# Fitting an antibody Fv to an acidic face of an IS200/IS605 transposase

How do you bind a surface where carboxylates sit close to hydrophobic side chains? Charged groups need partners to replace the water they lose on burial, while nonpolar patches need a close fit. This site on an IS200/IS605 family transposase from the Bacteroidota/Chlorobiota group poses both problems.

Target sequence: MKCHLIFCIKYRRKILYGKFDDDIKTIFQSVADNSDFDIDIMETDKDHVHFLISYPPNLSVTSIVRKLKQESTIFAWKFHSYTLKQYFWKKRTLWSDGYFVCSIGEANPNTVREYIRNQG

Starting Fv: VH: QVQLQQSGPELVKPGASVKISCKASGYSFRDSTANWVKQRPGQGLEWIGRISMFTGYTNYSEKFKGKATLTADKSSSTAYMHLSSLTSVDSAVYFCARRLYLLGSSGLLHYWGQGTSVTVSS VL: DILLTQSPAILSVSPGERVSLSCRASQSVDDKLHWYQQRTNGSPRPLIKYANELLSGIPSRFSGSGSGTDFTLNINSVESEDIADYFCQQHSRSLSTFGAGTKLELK

Structure prediction before any mutation:
């Protein structure tokens, strides 16, 4: 099975650039390598990440999202805590709650833009 | 350009262990994963496992669990494979290999080391 | 685990012949199948990624096709430098596997 998956940096912080962007992509790939799903494509754009995911029918999208968010937060804070403290003072957070998901070829650009816009 | 330099040939006795190294140089992309592949003389390729240089996560082929242990030193860009309790079936050339791209889980092994020959003799 | 079965095990050919090498997966791998060449005493090198995408620097006489479970590597007109072992590889769900290989040799 395949899906598009999108989630956003908490508070729409535009931190996905430079070395942090390179490292977060590396972390996501490592998470997928330790999981029962595959990341076919991943792209970042300032405050959000877009995935194309291949996964078995017995694996829920909710569990994929949870693993990607939880482990990437752990490693991002392990390696980039100085940078992240400038944006997230009280809690070691990174990603907004929720996510956008759709089947391949069904993503409506307006629906994707509305999801991203509402994560402020 | 990326080059993978493996440690030299090993001649060891049955029951011993060996540690093979694979150092990457000339790398300009984040390749976070080192893969290990076994090839016995005149035979095909067997994937042993992989380690993330960044997170330390490992994955092993079921056949090699308990035989191979993968470690990495991110600061020197060096991956290691430890092979234990060696017997004659462990005599082979061992390759390290790395991916070119960070995006997706294609599994394509773009860069290959020269191989390390391990000979287990009684 | 996903098993890759390559056939034939050995293929004897004359220069200029067209050859086809088969790789069959025990379950669907979509298009995530890659082909490698290994010359005697050499390291493997990638030829084709994602079933049909020729890598840079690989001669155009090589091509690939297939999806799902059945895949083919073609060499349009075999040259002496193509004498080698050929392996297919898949990667799915954190595991990678290779086929046993096809040895291409001269008659």
């Amino acid at each position: 099975m395949k899906c598009h998956l999108i989630f956003c940096i908490k508070y729409r912080r535009k931190i996905l650039y430079g070395k942090f962007d390179d490292d977060i992509k590396t972390i996501f790939q490592s998470v997928a390598d330790n999981s029962d799903f595959d990341i076919d494509i991943m792209e970042t754009d300032k405050d959000h990440v877009h995935f194309l995911i291949s996964y078995p029918p017995n694996l829920s999208v909710t569990s994929i999202v949870r693993k990607l968010k939880q482990e990437s937060t752990i490693f991002a804070w392990k390696f980039h805590s100085y940078t992240l403290k400038q944006y997230f003072w009280k809690k070691r957070t990174l990603w907004s709650d929720g996510y956008f998901v759709c089947s391949i070829g069904e993503a409506n650009p307006n629906t994707v833009r509305e999801y991203i816009r509402n994560q402020g | 350009q990326v080059q993978l330099q493996q440690s030299g040939p090993e001649l060891v006795k049955p029951g011993a262990s060996v540690k093979i190294s694979c150092k990457a140089s000339g790398y300009s992309f984040r390749d976070s994963t080192a893969n290990w592949v076994k090839q016995r003389p005149g035979q095909g390729l067997e994937w042993i496992g992989r380690i993330s240089m960044f997170t330390g996560y490992t994955n092993y082929s079921e056949k090699f669990k308990g035989k191979a242990t993968l470690t990495a030193d991110k600061s020197s860009s060096t991956a290691y494979m430890h092979l234990s309790s060696l017997t004659s079936v462990d005599s082979a050339v061992y390759f390290c290999a790395r991916r070119l791209y960070l995006l997706g889980s294609s599994g394509l092994l773009h860069y290959w080391g020269q191989g390390t020959s391990v000979t287990v003799s009684s | 685990d996903i098993l890759l079965t390559q056939s034939p095990a050995i293929l004897s050919v004359s220069p200029g012949e067209r050859v086809s090498l088969s790789c069959r997966a025990s379950q669907s791998v979509d298009d995530k199948l890659h082909w490698y060449q290994q010359r005697t005493n050499g390291s493997p090198r990638p030829l084709i990624k994602y079933a049909n995408e020729l890598l840079s620097g690989i001669p155009s006489r090589f091509s690939g096709s297939g999806s799902g479970t059945d895949f083919t590597l073609n060499i349009n007109s075999v040259e002496s430098e193509d004498i080698a072992d050929y392996f297919c590889q898949q990667h799915s769900r954190s595991l990678s596997t290779f086929g046993a290989g096809t040895k291409l040799e001269l008659k």

On the target, a helix presents D22, D23, T26, I27, Q29, S30 and D33, with F75 and F79 on a neighbouring helix. A loop leads on to D38 and D40 in a strand. Binder residues are always labelled VH or VL and are numbered sequentially along each chain, rather than by an antibody scheme. Unlabelled residues belong to the target.

All structures and binding outcomes here are computed, not measured. Each candidate is made from, and compared with, the best design so far, called the reference.

## VH N59→P

VH N59, in CDR-H2, hydrogen-bonds to the backbone of D33. With proline there, the candidate is predicted to bind far more loosely than the reference, and it is dropped.

No reliable pose emerges. Proline cannot donate that hydrogen bond and restricts the backbone, either of which could explain the loss.

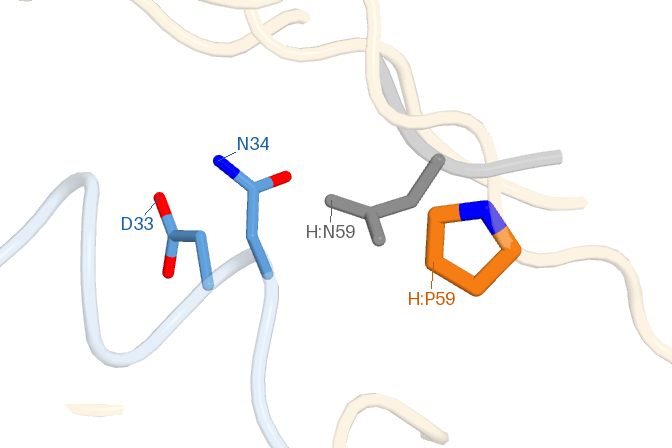
VH N59→P near target D33 and N34, with the old side chain gray, the new one orange and target residues blue. Each close-up shows one of several predicted models, with close polar atoms joined by dashes; the description keeps to bonds found in a majority of the models.

## VL S94→K

VL S94, in CDR-L3, rests against D33. Introducing lysine leaves predicted affinity about unchanged, so the reference stays.

The lysine forms a salt bridge with D38 and hydrogen-bonds to the backbone of A32 and F37. Meanwhile, VH S105 loses its packing on D38 and a backbone hydrogen bond with I39. The gains and losses may simply cancel.

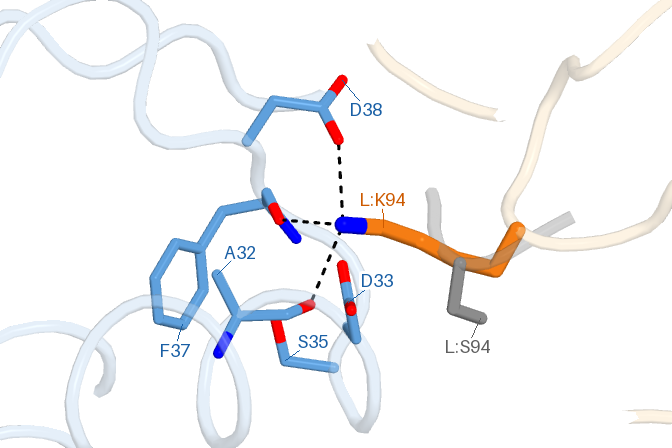
VL S94→K with target A32, D33, S35, F37 and D38.

## VH R30→V + VH Y57→Q + VL R93→D

VH R30 touches D22 and lies near the like-charged K19. VH Y57 covers N34, E71 and F75 and hydrogen-bonds to E71. VL R93 meets P56, and its backbone bonds to D38. For predicted binding, this combination is strongly detrimental and is discarded.

The model cannot place the candidate with confidence. Removing two positive charges and adding a negative one plausibly suits this acidic site badly, but the lost aromatic ring could matter too.

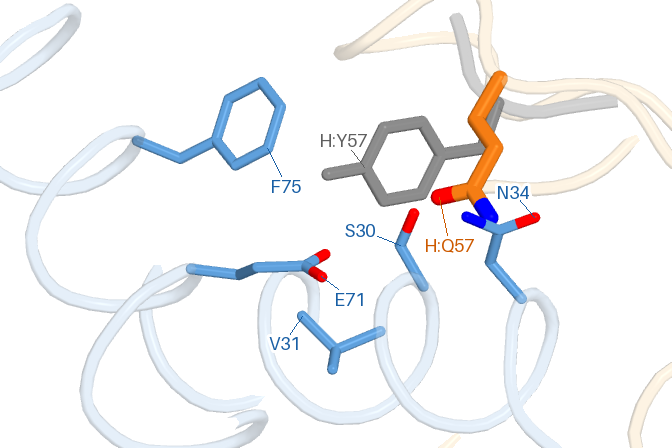
VH Y57→Q, laid onto the reference pose, with target S30, V31, N34, E71 and F75.

## VH T33→I + VH L102→A

VH T33, in CDR-H1, only grazes D33, and VH L102, in CDR-H3, has no steady target contact. The pair likely makes the Fv a far looser binder, according to the prediction, and is not kept.

There is no dependable pose, and the old contacts explain little. Isoleucine may crowd the space beside D33, or the edits may disturb the loops.

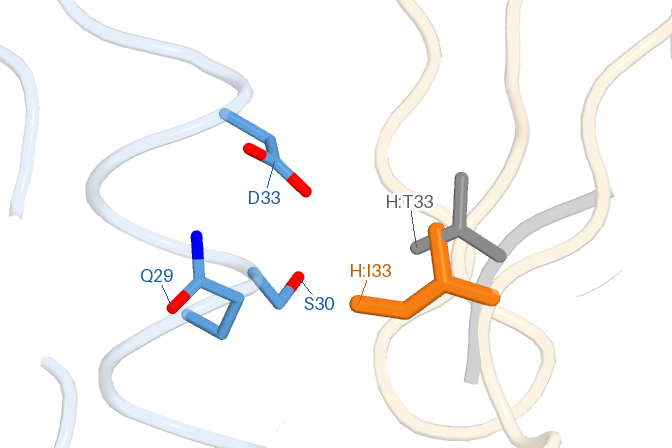
VH T33→I with target Q29, S30 and D33.

## VH T33→I + VH T55→R

The same isoleucine now accompanies an edit at VH T55, which hydrogen-bonds to S30 and sits against S30 and F75. The resulting Fv is predicted to bind far more loosely, and the reference stands.

Again the pose is unresolved. VH T33→I is the shared suspect, though it is never tested alone, and a long arginine may also fit badly in the threonine's place.

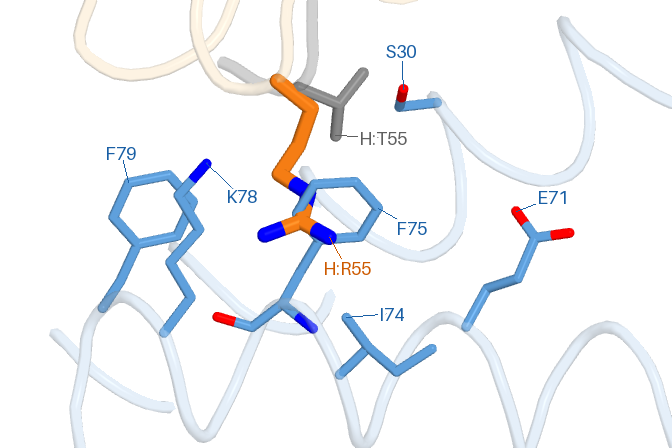
VH T55→R, laid onto the reference pose, with target S30, E71, I74, F75, K78 and F79.

## VL R93→Y

VL R93 packs against P56 and uses its backbone to bond to D38. Introducing tyrosine greatly increases predicted affinity, and this becomes the reference.

The tyrosine keeps the backbone bond and lies across D36, F37, D38, Y55 and P56. VH L103 also reaches Q29, while VH S105 lets go of D38 and I39. Broader packing probably drives the gain in this background.

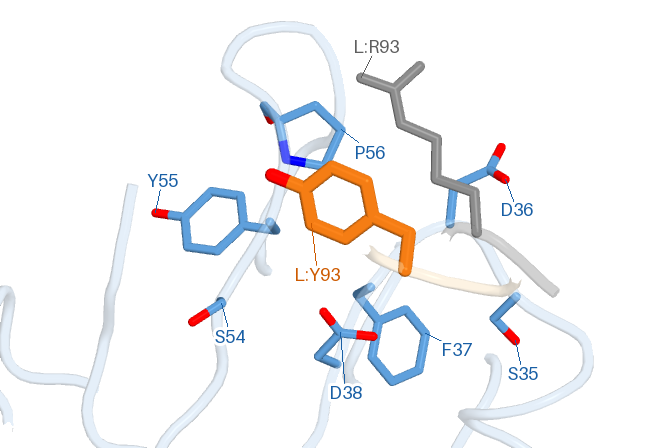
VL R93→Y with target S35, D36, F37, D38, S54, Y55 and P56.

## VH T55→S + VH L102→S + VL E53→T

VH T55 engages S30 and F75, VH L102 now leans on K25, and VL E53, in CDR-L2, has no lasting contact. For predicted binding, the set is detrimental and is left behind.

The pose shifts. VH S55 keeps F75 but loses S30, VH S102 leaves K25, and VL T53 remains unengaged. Trimming both VH side chains may remove useful support, though their effects cannot be separated.

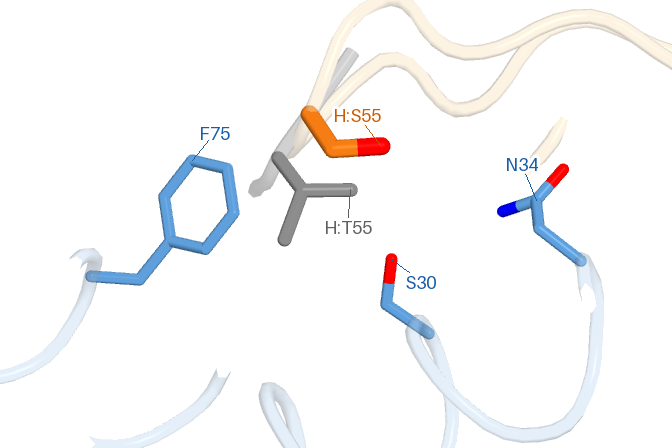
VH T55→S with target S30, N34 and F75.

## VH F54→L + VL K32→L

VH F54 nestles against D23, T26, I27 and F79. VL K32, in CDR-L1, forms salt bridges with D38 and D40 and a hydrogen bond to S54. These edits likely make a far looser binder in the model and are rejected.

VH L54 retains T26, I27 and F79, whereas VL L32 holds on to nothing. Losing the positive partner of the strand's aspartates looks like the larger cost.

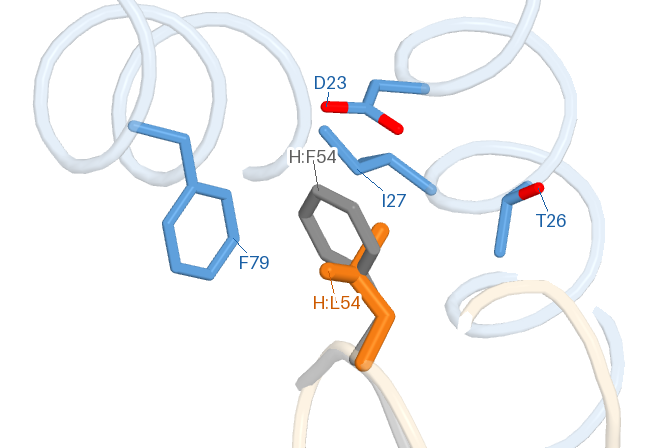
VH F54→L with target D23, T26, I27 and F79.

## VH D31→S + VL S92→T

VH D31 makes no steady contact, and VL S92 only brushes D38. The resulting candidate is predicted to bind more tightly and takes over as the reference.

VH S31 touches and hydrogen-bonds to T26, while VL T92 still just brushes D38. VH R99 gains a hydrogen bond to Q29, and VH Y101 settles on Q29 and S30. Replacing a carboxylate near an acidic helix with a small hydroxyl is a plausible cause, although neither edit is isolated.

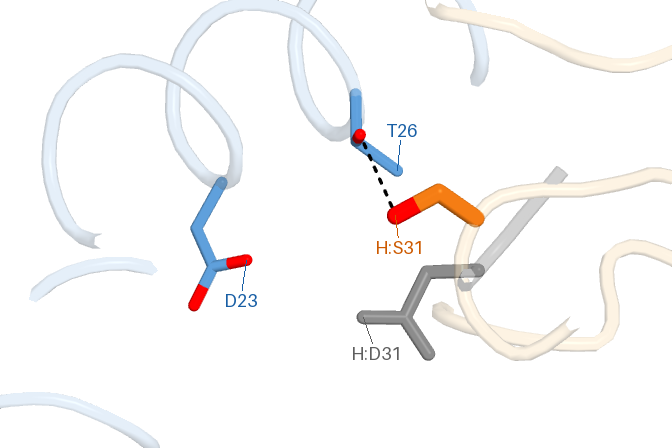
VH D31→S with target D23 and T26.

## VH R50→A + VH S106→I + VL Y50→F

VH R50 packs against D33, forms a salt bridge with it and bonds to its backbone. VH S106 and VL Y50 have no steady target contacts. Introducing these edits leaves predicted affinity about the same, and they are not carried forward.

VH A50 loses the hold on D33, VH I106 reaches D38, and VL F50 stays uninvolved. Either the new packing compensates, or the arginine contributes less than its contacts suggest.

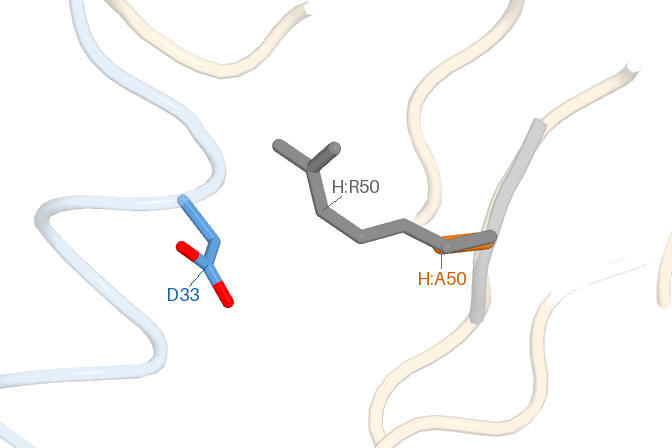
VH R50→A with target D33.

## VH R50→Y

This time the arginine that grips D33 changes alone. For predicted binding, tyrosine is detrimental, so VH R50 stays.

The tyrosine touches D33 and bonds to the backbone of D33 and N34, but offers no salt bridge. Since alanine was tolerated alongside other edits, charge may be only part of the story. A rigid ring may also fit poorly here.

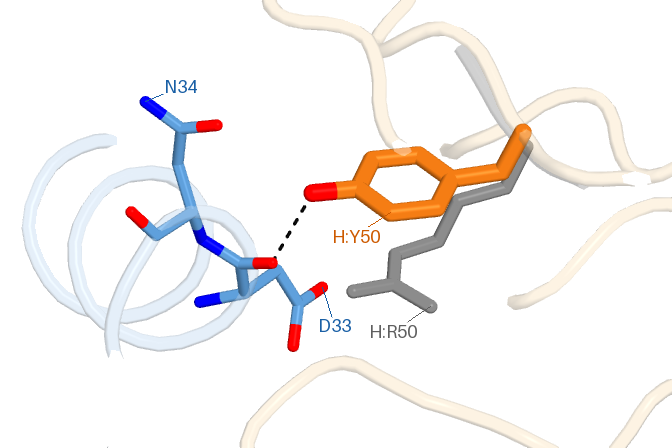
VH R50→Y with target D33 and N34.

## VH S106→P + VL K32→L

VH S106 has no regular contact, while VL K32 pairs with D38 and D40, bonds to S54 and sits near K2. The edits likely make a far looser binder, going by the prediction, and are dropped.

VH P106 touches D38, but VL L32 again disengages, and VL Y93 and VL S94 lose their packing on D38 and D33, respectively. A large loss in both candidates lacking the lysine points to its salt bridges, though proline could add to the damage.

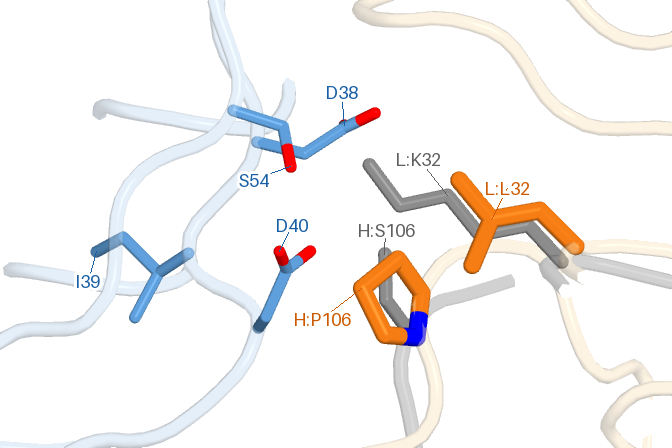
VL K32→L + VH S106→P with target D38, I39, D40 and S54.

## VH T33→S + VH F54→L + VL Y93→R

VH T33 skims D33, VH F54 covers D23, T26, I27 and F79, and VL Y93 spreads over D36 to D38 and S54 to P56. The resulting Fv is predicted to bind more tightly and becomes the reference.

VH S33 has no steady contact, and VH L54 keeps the phenylalanine's partners. VL R93 covers less, touching D36 and P56, but preserves the backbone bond to D38. Elsewhere, VH Y101 bonds to D33 and VH L102 packs against K25.

The smaller VH residues may let the loops seat better, but no single edit can take the credit. Tyrosine at VL 93 is evidently not essential in this background. The tolerated VH L54 also strengthens the case against VL K32→L.

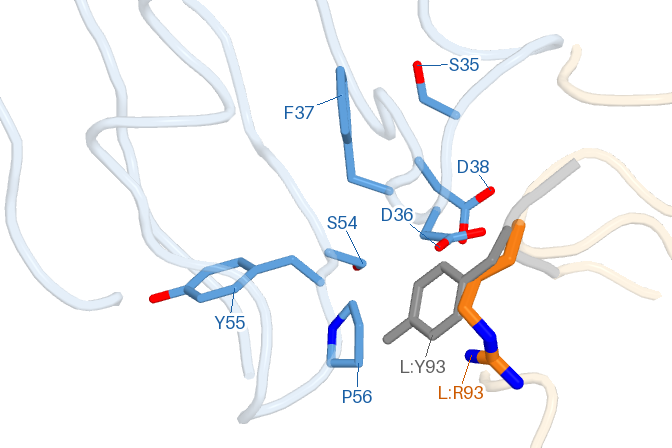
VL Y93→R with target S35, D36, F37, D38, S54, Y55 and P56.

## VH Y57→L

VH Y57 lies against V31, N34, E71 and F75 and hydrogen-bonds to E71. Introducing leucine leaves predicted affinity essentially unchanged, and the reference keeps its tyrosine.

Leucine packs against S30, V31 and F75, while VL S94 picks up N34. Hydrophobic coverage seems sufficient here, even without the bond to E71.

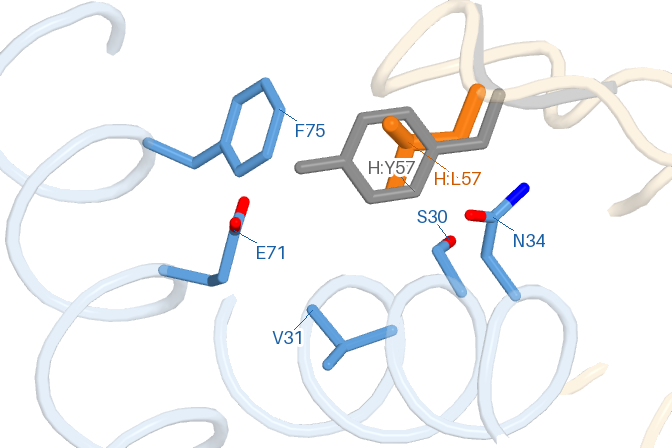
VH Y57→L with target S30, V31, N34, E71 and F75.

## VH R30→T + VH L102→S + VL S94→G

VH R30 now forms a salt bridge with D23 while touching K19. VH L102 rests on D22 and K25, and VL S94 touches D33 and bonds to the backbone of S35. For predicted binding, the combination is detrimental and is not adopted.

VH T30 hydrogen-bonds to K19 but gives up D23. VH S102 disengages, VL G94 barely reaches the target, and VH R50 loses its bond to the D33 backbone. Several modest losses probably add up.

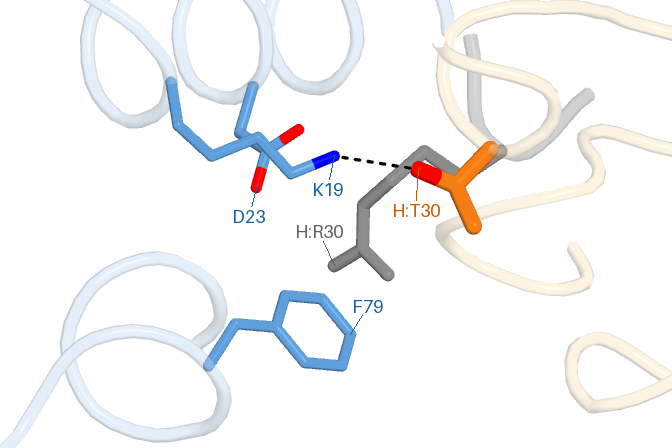
VH R30→T with target K19, D23 and F79.

## What this target wants

The best design carries VH D31→S + VH T33→S + VH F54→L + VL S92→T, with VL 93 back at arginine. It is predicted to bind far more tightly than the start, with a confidently modelled interface.

Final Fv: VH: QVQLQQSGPELVKPGASVKISCKASGYSFRSSSANWVKQRPGQGLEWIGRISMLTGYTNYSEKFKGKATLTADKSSSTAYMHLSSLTSVDSAVYFCARRLYLLGSSGLLHYWGQGTSVTVSS VL: DILLTQSPAILSVSPGERVSLSCRASQSVDDKLHWYQQRTNGSPRPLIKYANELLSGIPSRFSGSGSGTDFTLNINSVESEDIADYFCQQHTRSLSTFGAGTKLELK

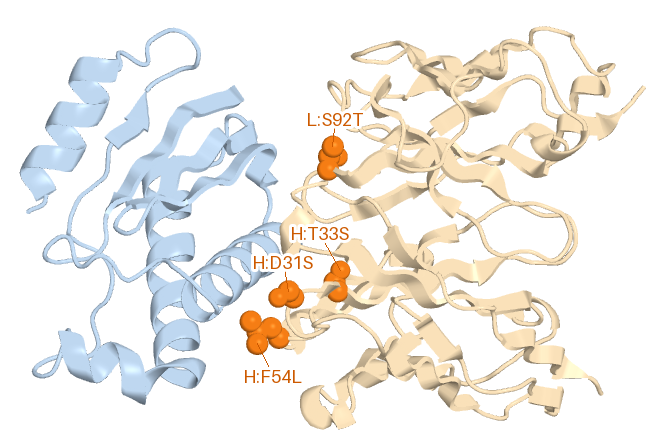
The whole final complex, with the target pale blue, the binder pale orange and side chains that differ from the start as orange spheres.

The predictions favor positive partners for the target's aspartates, most clearly VL K32 at D38 and D40. VH R50 and VH R99 pair with D33, which also takes hydrogen bonds from VH N59, VH Y101 and VL H91, and VH R30 reaches D23. Extra charge is no automatic gain, as lysine at VL 94 shows.

Against V31, I27, F75 and F79, they favor hydrophobic side chains at VH 54 and VH 57, where leucine can serve in place of a ring, with threonine at VH 55. Small polar residues appear to suit VH 31 and VH 33, and leucine suits VH 102 beside K25. VL 93 can be tyrosine or arginine depending on its background, with its backbone bonded to D38.

They disfavor proline at VH 59 and tyrosine at VH 50. On evidence from combined edits only, they also argue against leucine at VL 32, isoleucine at VH 33, serine at VH 102 and a more negative binding surface.